Side-chain changes in a minibinder against a histidine kinase/HSP90-like ATPase domain

The target was a histidine kinase/HSP90-like ATPase domain-containing protein from Pseudomonadota.

Target sequence: MAPKASLSLLFKAVIEEVRDTFPLFKDIDGDNQFDFELFGGAYHVIYDALYVIIYNAAKHGKPTSHLEKFYTIDPSNYKIIVSVSSDIKDSDNEDYINSRLQVDQEMDIDNAQLSEDRSGIKKLYHLMKYDNNFVIEKIECSNRKVNIIFSYKVLHNV

Starting binder sequence: LARELLPPEEAREVARFKIGLVVGREGLDPDSDLVREMYAFAEEGPYAMNRLAVRLYREGGTAAEIRRAFERLKREVAA

Backbone model:
């Protein structure tokens, strides 16, 4: 049986794992965060998605900035909504990064899972094929930030 | 540049969670001696337990393989 875990604990666990490689990496909470208990397979998928997102932010983002995170609920659709935002490096070209993100969205997602040297963002699209409850709502680079929003549909009673 | 460590109690919380990830994904018996011993070790060596649990989660393994890796960790920490 999968363990119960809060979404805030998942973030903490992922950030600690990433900080083993990137010790100066930091995060801040956004406003109006509500903690959500996850059950079943949901936390495995969300943990894996967060690792990809946060690892990319730590590896490729501006070293002196903080990861911004925000999560809330859409009760009309029984979804949690998770938003992660990170600054690009001062030297990065925003249009180039955005064009790379578009290419990753269009590529064969199964090939992304088979290639260890492919963008981690492609692994997010693989997770959507694996779990129909997991949806990438937005991946973009704008305003000198990479912004990633995903949702996870939760059962009414969990 | 030295990494700032989580306070010990937060490190224990993370380690317990990551053990739970491994137990759930690999279908380990939560009442087994192996699982109880891993949770107990997390109280005394949470940073080491956390690193092992991350590796186990990524690599997977049978209960026997996980037991061997856990015993190896304990020997390394004791040295």
């Amino acid at each position: 049986m999968a363990p119960k875990a809060s979404l805030s604990l998942l973030f903490k666990a992922v950030i600690e794992e990433v900080r083993d490689t990137f010790p100066l990496f930091k995060d801040i909470d956004g406003d109006n965060q509500f903690d959500f208990e996850l059950f079943g397979g949901a936390y495995h998928v969300i943990y894996d998605a967060l690792y990809v997102i946060i690892y990319n932010a730590a590896k490729h983002g501006k070293p002196t900035s903080h990861l911004e995170k925000f999560y809330t609920i859409d009760p009309s659709n029984y979804k949690i909504i998770v938003s992660v935002s990170s600054d690009i490096k001062d030297s990065d070209n925003e249009d180039y990064i955005n064009s790379r993100l578009q290419v990753d969205q269009e590529m064969d997602i199964d090939n992304a899972q088979l290639s260890e040297d492919r963008s981690g963002i492609k692994k997010l699209y693989h997770l959507m094929k694996y779990d129909n409850n997991f949806v990438i709502e937005k991946i973009e680079c704008s305003n000198r930030k990479v912004n990633i929003i995903f949702s996870y549909k939760v059962l009414h009673n969990v | 540049l030295a990494r700032e460590l989580l306070p010990p109690e937060e490190a224990r919380e993370v380690a317990r969670f990551k053990i739970g990830l491994v137990v759930g994904r690999e279908g380990l018996d939560p009442d087994s001696d192996l699982v109880r011993e891993m949770y107990a070790f997390a109280e005394e060596g949470p940073y080491a337990m956390n690193r092992l649990a991350v590796r186990l989660y990524r690599e997977g393994g049978t209960a026997a393989e996980i037991r061997r890796a856990f015993e190896r960790l304990k020997r390394e920490v004791a040295a």

All structures, and all judgements of whether a change helped, harmed or preserved binding, were computed rather than measured.

1. Relative to the starting binder, the first parent, Leu21Tyr was predicted to bind worse. Leu21, in helix 1, had packed against target Tyr47, and the variant could not be placed reliably on the target. A larger, more polar ring may have fitted poorly there.

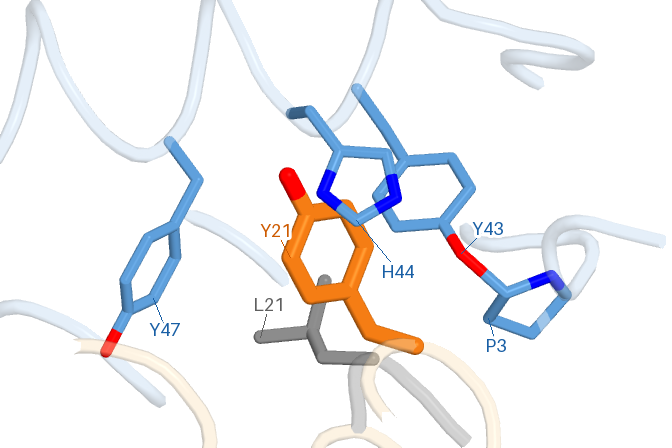
Leu21Tyr laid onto the parent's pose near target Tyr43, His44 and Tyr47, with the old side chain gray, the new one orange and target residues blue. In every panel, a dashed line is a polar contact in that particular model; only those that persist from model to model count as bonds in the text.

2. The helix 3 change Arg58Ile was predicted to weaken binding. Arg58 had formed salt bridges with target Glu17 and Asp48 and lain against Tyr51. The variant's pose was uncertain, but a short, uncharged side chain could not have replaced those ionic pairs.

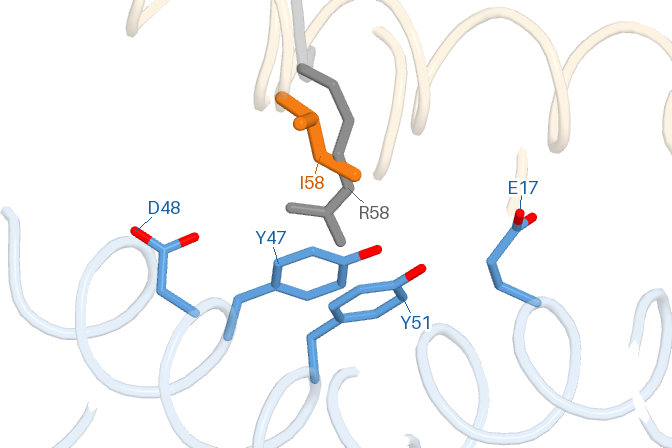
Arg58Ile with target Glu17, Tyr47, Asp48 and Tyr51.

3. The binder with Arg3Val was expected to bind about as avidly as the parent. This loop arginine had paired with target Glu16 and Asp20, hydrogen-bonded to the Glu16 backbone and rested on Arg19 and Pro23. No dependable pose emerged with valine, leaving the tolerance unexplained.

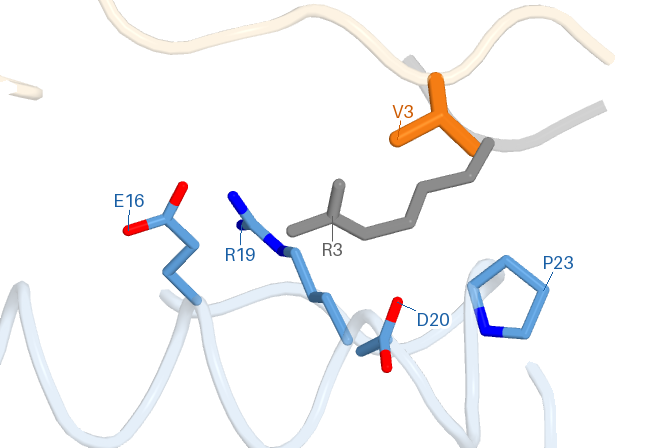
Arg3Val with target Glu16, Arg19, Asp20 and Pro23.

4. Compared with the parent, Asn50Arg was predicted to bind far better. Asn50, in helix 3, had made no stable contact, whereas arginine formed a salt bridge with target Asp20. Its length and positive charge apparently suited the acidic patch of Glu16, Glu17 and Asp20. This design became the parent.

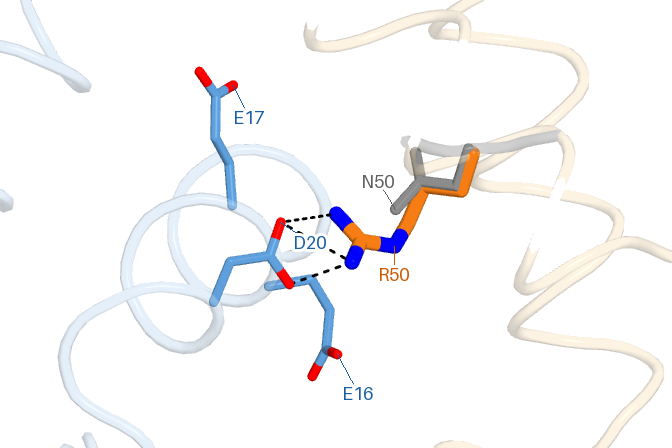
Asn50Arg with target Glu16, Glu17 and Asp20.

5. Val54Ser, in helix 3, strengthened predicted binding. Both residues packed against target Glu17, but with serine, binder Arg58 also packed there and binder Arg25 gained a salt bridge to target Asp48. A smaller, polar residue may have let the charged groups nearby settle more favorably. The change was carried forward with Asn50Arg.

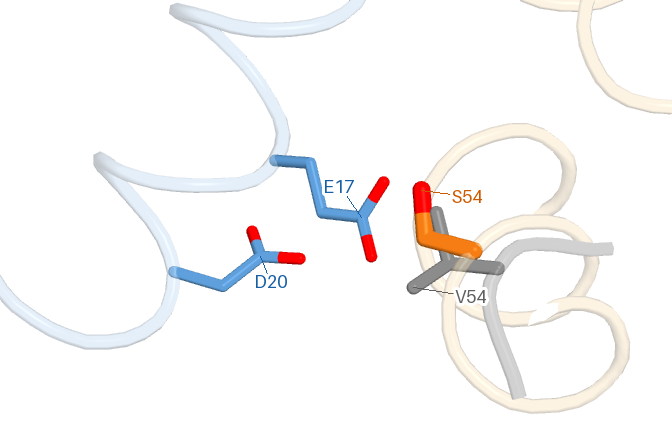
Val54Ser with target Glu17 and Asp20.

6. The design carrying Gly24Phe was predicted to bind about as avidly as the parent. Gly24, in helix 1, had only grazed target His44, and the new ring packed against it. Binder Arg3 gained contact with target Pro23, while binder Arg58 lost its packing on target Glu17. The added bulk brought no evident benefit and was not kept.

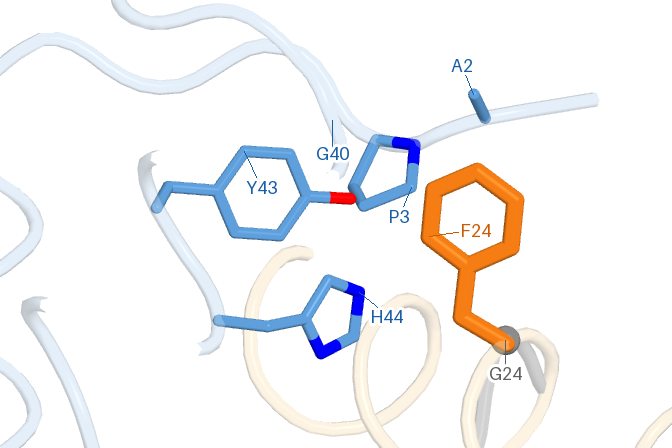
Gly24Phe with target Pro3, Tyr43 and His44.

7. Relative to the parent, Val14Glu was expected to bind far worse. Val14, in helix 1, had rested against target Lys12 and Ala13, and the variant had no reliable pose. Despite the nearby lysine, a carboxylate may have been costly to bury in place of a compact nonpolar group.

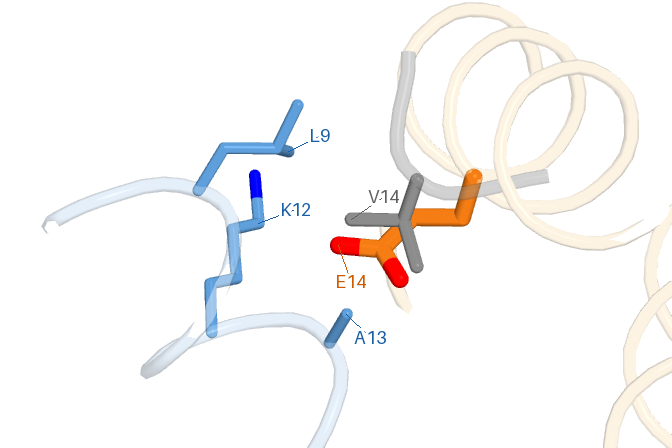
Val14Glu with target Leu9, Lys12 and Ala13.

8. Ser54Phe, in helix 3, greatly weakened modelled binding. Phenylalanine still lay against target Glu17, but binder Arg50 lost its packing on target Glu16. Together with the advantage of serine over valine, this suggested that nonpolar bulk was poorly suited to this acidic surface.

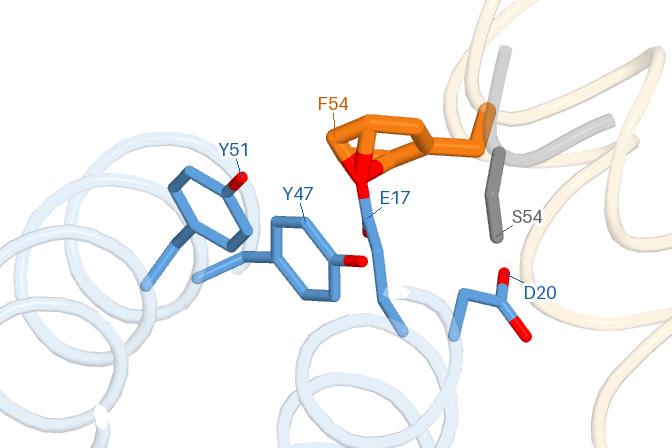
Ser54Phe with target Glu17, Asp20, Tyr47 and Tyr51.

9. With Lys18His, the binder was expected to hold the target about as well as the parent did. Lys18, in helix 1, had formed a salt bridge with target Glu17 and both packed against and hydrogen-bonded to Tyr47. Histidine kept the Tyr47 hydrogen bond, packed on target Ala13 and bonded to its backbone, while binder Val14 reached target Glu16. The salt bridge thus appeared replaceable, although lysine was retained.

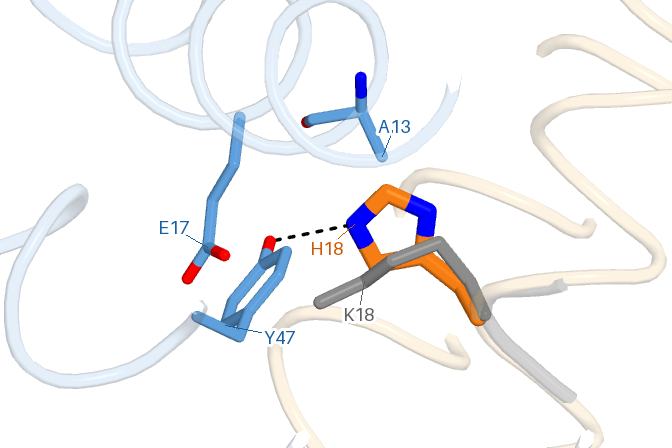
Lys18His with target Ala13, Glu17 and Tyr47.

10. Against the parent, Tyr57Trp was predicted to bind less well. Tyr57, in helix 3, had packed on target His44, Tyr47 and Asp48 and hydrogen-bonded to Asp48. Tryptophan preserved all but the packing on Asp48, and binder Arg58 no longer packed on target Glu17. These small differences explained little, though the larger ring may have fitted less closely.

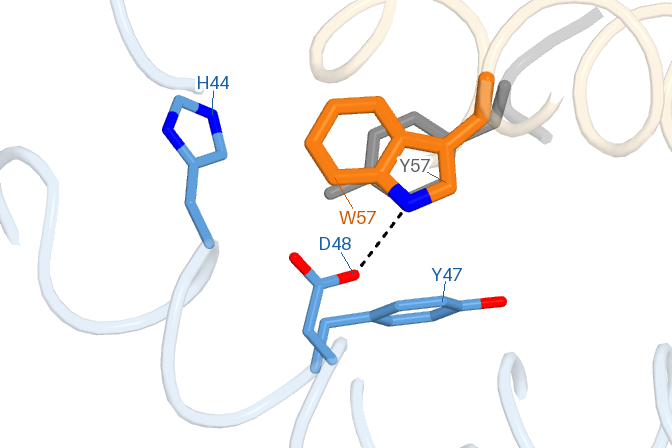
Tyr57Trp with target His44, Tyr47 and Asp48.

11. The helix 1 change Glu13Leu left predicted binding essentially unchanged and was not adopted. Glutamate had packed against target Leu9, which leucine only brushed, so little new hydrophobic contact formed. Binder Arg3 gained a hydrogen bond to the backbone of target Arg19 and binder Glu10 met target Lys12, while binder Arg58 lost its packing on target Glu17.

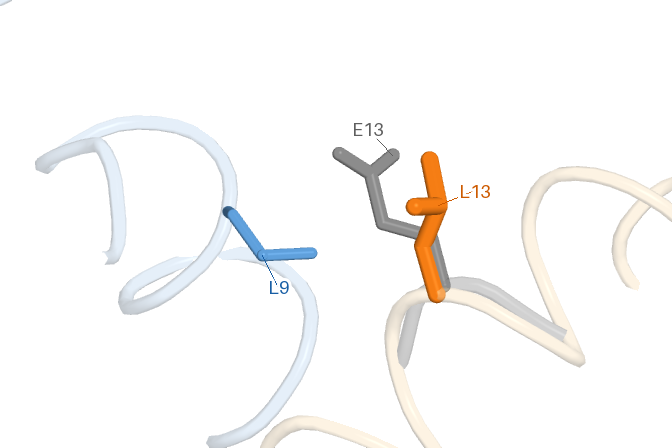
Glu13Leu with target Leu9.

12. The binder with Leu6Glu was expected to bind less avidly than the parent. This loop leucine had lain across target Lys12 and Glu16. Glutamate kept only the Glu16 contact, bringing like charges together, and binder Arg50 and Arg58 lost packing on target Glu16 and Glu17, respectively. Repulsion and lost packing plausibly outweighed a new salt bridge from binder Glu13 to target Lys12.

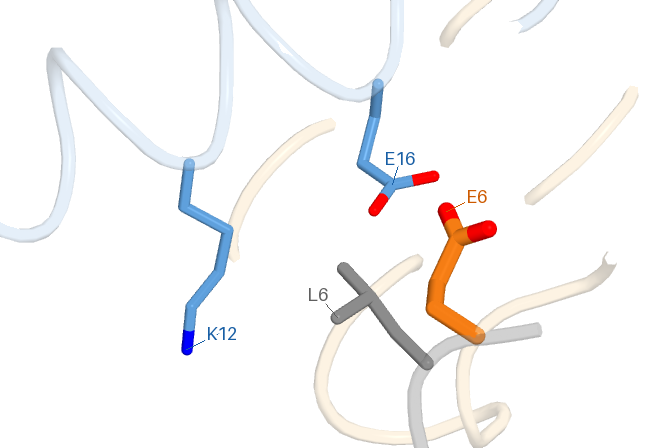
Leu6Glu with target Lys12 and Glu16.

13. Compared with the parent, Arg50Ala had a lower predicted affinity. Arginine had packed on target Glu16 and paired with Asp20, whereas alanine made no lasting contact. Binder Lys18 also shifted from target Glu17 and Tyr47 to Ala13, and binder Arg51 came to rest on target Asp20. As with the original asparagine, a short, neutral residue seemed unable to engage the acidic patch.

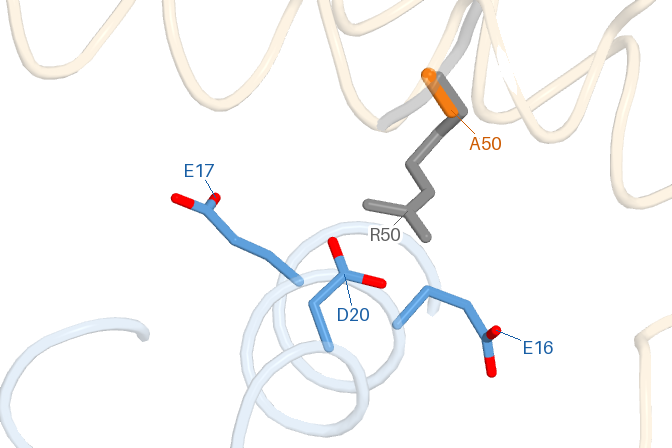
Arg50Ala with target Glu16, Glu17 and Asp20.

14. Phe17Leu, in helix 1, made little difference to computed binding. Phenylalanine had packed among target Ala5, Leu9, Leu10, Ala13, Tyr43 and Tyr47, and leucine kept these contacts except Ala13 and Tyr43. Binder Arg58 again lost its packing on target Glu17, evidently a tolerable loss. The hydrophobic patch did not appear to require a ring, but phenylalanine was kept.

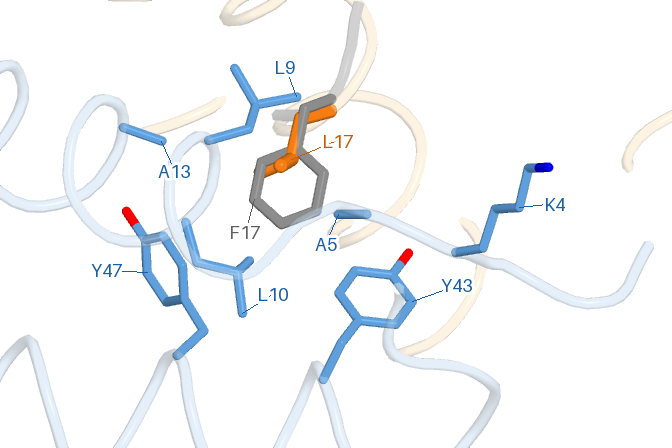
Phe17Leu with target Ala5, Leu9, Leu10, Ala13, Tyr43 and Tyr47.

15. The design with Leu21Phe was predicted to bind far less avidly than the parent. Both residues packed against target Tyr43, His44 and Tyr47, but the backbone hydrogen bond from position 21 to His44 disappeared, as did the salt bridge from binder Arg25 to target Asp48. Since tyrosine had also fared poorly, an aromatic ring was probably too bulky or rigid here.

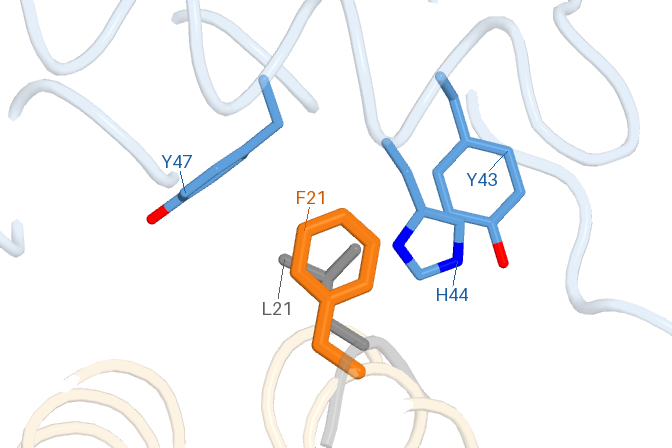
Leu21Phe with target Tyr43, His44 and Tyr47.

16. Relative to the parent, Leu6Asn was expected to bind more weakly. Asparagine exchanged the loop's packing on target Lys12 and Glu16 for a hydrogen bond to Glu16. Binder Glu10 gained contact with target Lys12, and binder Leu21 lost contact with target Tyr43. Because both neutral and acidic replacements lowered predicted binding, leucine's nonpolar contact with the stems of the target's charged residues seemed to matter.

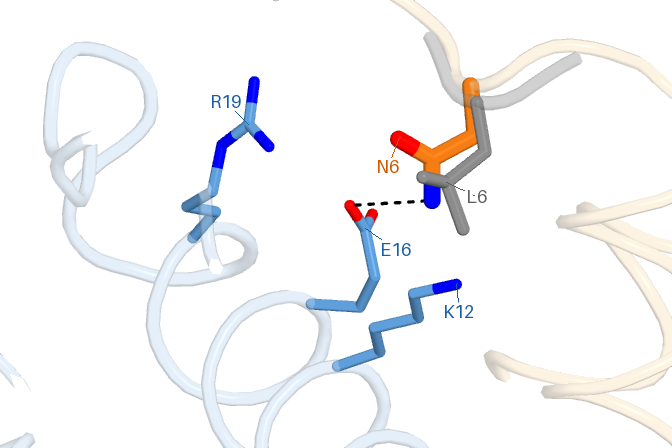
Leu6Asn with target Lys12, Glu16 and Arg19.

17. The helix 1 change Gly20Ala left modelled binding about where it was. The added methyl group turned a glancing contact with target Pro3 into packing, apparently too small a gain to matter. Glycine was retained.

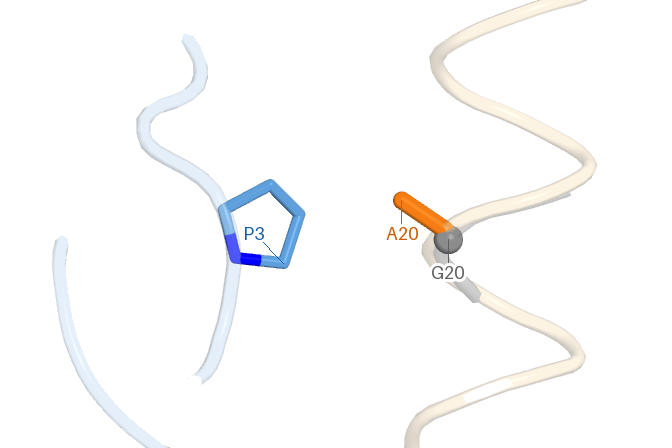
Gly20Ala with target Pro3.

18. The binder with Lys18Met was expected to bind more avidly than the parent. Methionine gave up the salt bridge to target Glu17 and the hydrogen bond to Tyr47, and packed against Ala13 and Tyr47. Since polar histidine had only matched lysine, the site seemed to prefer a flexible nonpolar chain, which would cost less to remove from water. The change was kept.

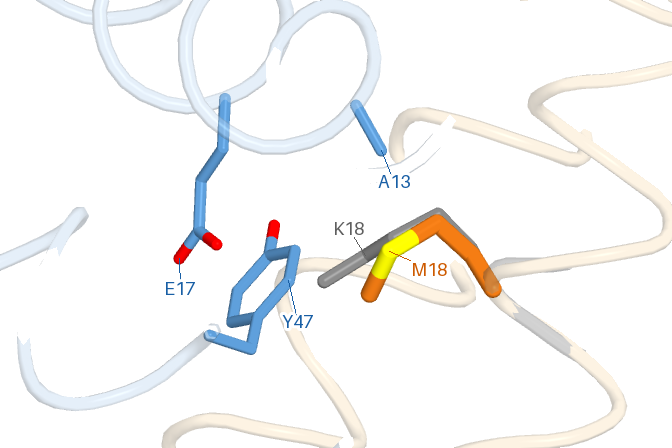
Lys18Met with target Ala13, Glu17 and Tyr47.

The best design combined Lys18Met/Asn50Arg/Val54Ser. It had a confidently modelled interface and was predicted to bind far better than the starting binder.

Final binder sequence: LARELLPPEEAREVARFMIGLVVGREGLDPDSDLVREMYAFAEEGPYAMRRLASRLYREGGTAAEIRRAFERLKREVAA

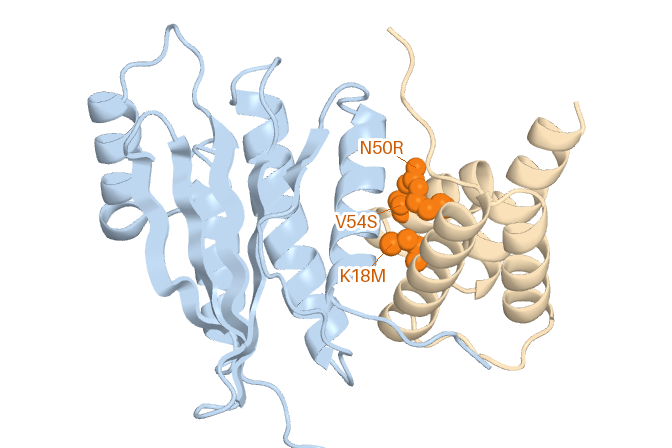
The final complex, with the target pale blue, the binder pale orange and the side chains that differ from the start as orange spheres.

Overall, the predictions favored nonpolar side chains of suitable size along binder helix 1, facing target Leu9, Leu10, Ala13 and Tyr47: valine at 14, phenylalanine or leucine at 17, methionine at 18 and leucine at 21. In the preceding loop, they favored leucine at 6 across target Lys12 and Glu16. On helix 3, they favored arginine at 50 and 58 against the target's acidic residues, notably Asp20 and Glu17, a small polar serine at 54, and tyrosine at 57 beside target His44, Tyr47 and Asp48.

The predictions argued against aromatic rings at binder positions 21 and 54, tryptophan at 57, glutamate at 14, polar or acidic residues at 6, and short, uncharged replacements for Arg50 and Arg58. The changes tried at binder positions 3, 13, 20 and 24 made little difference.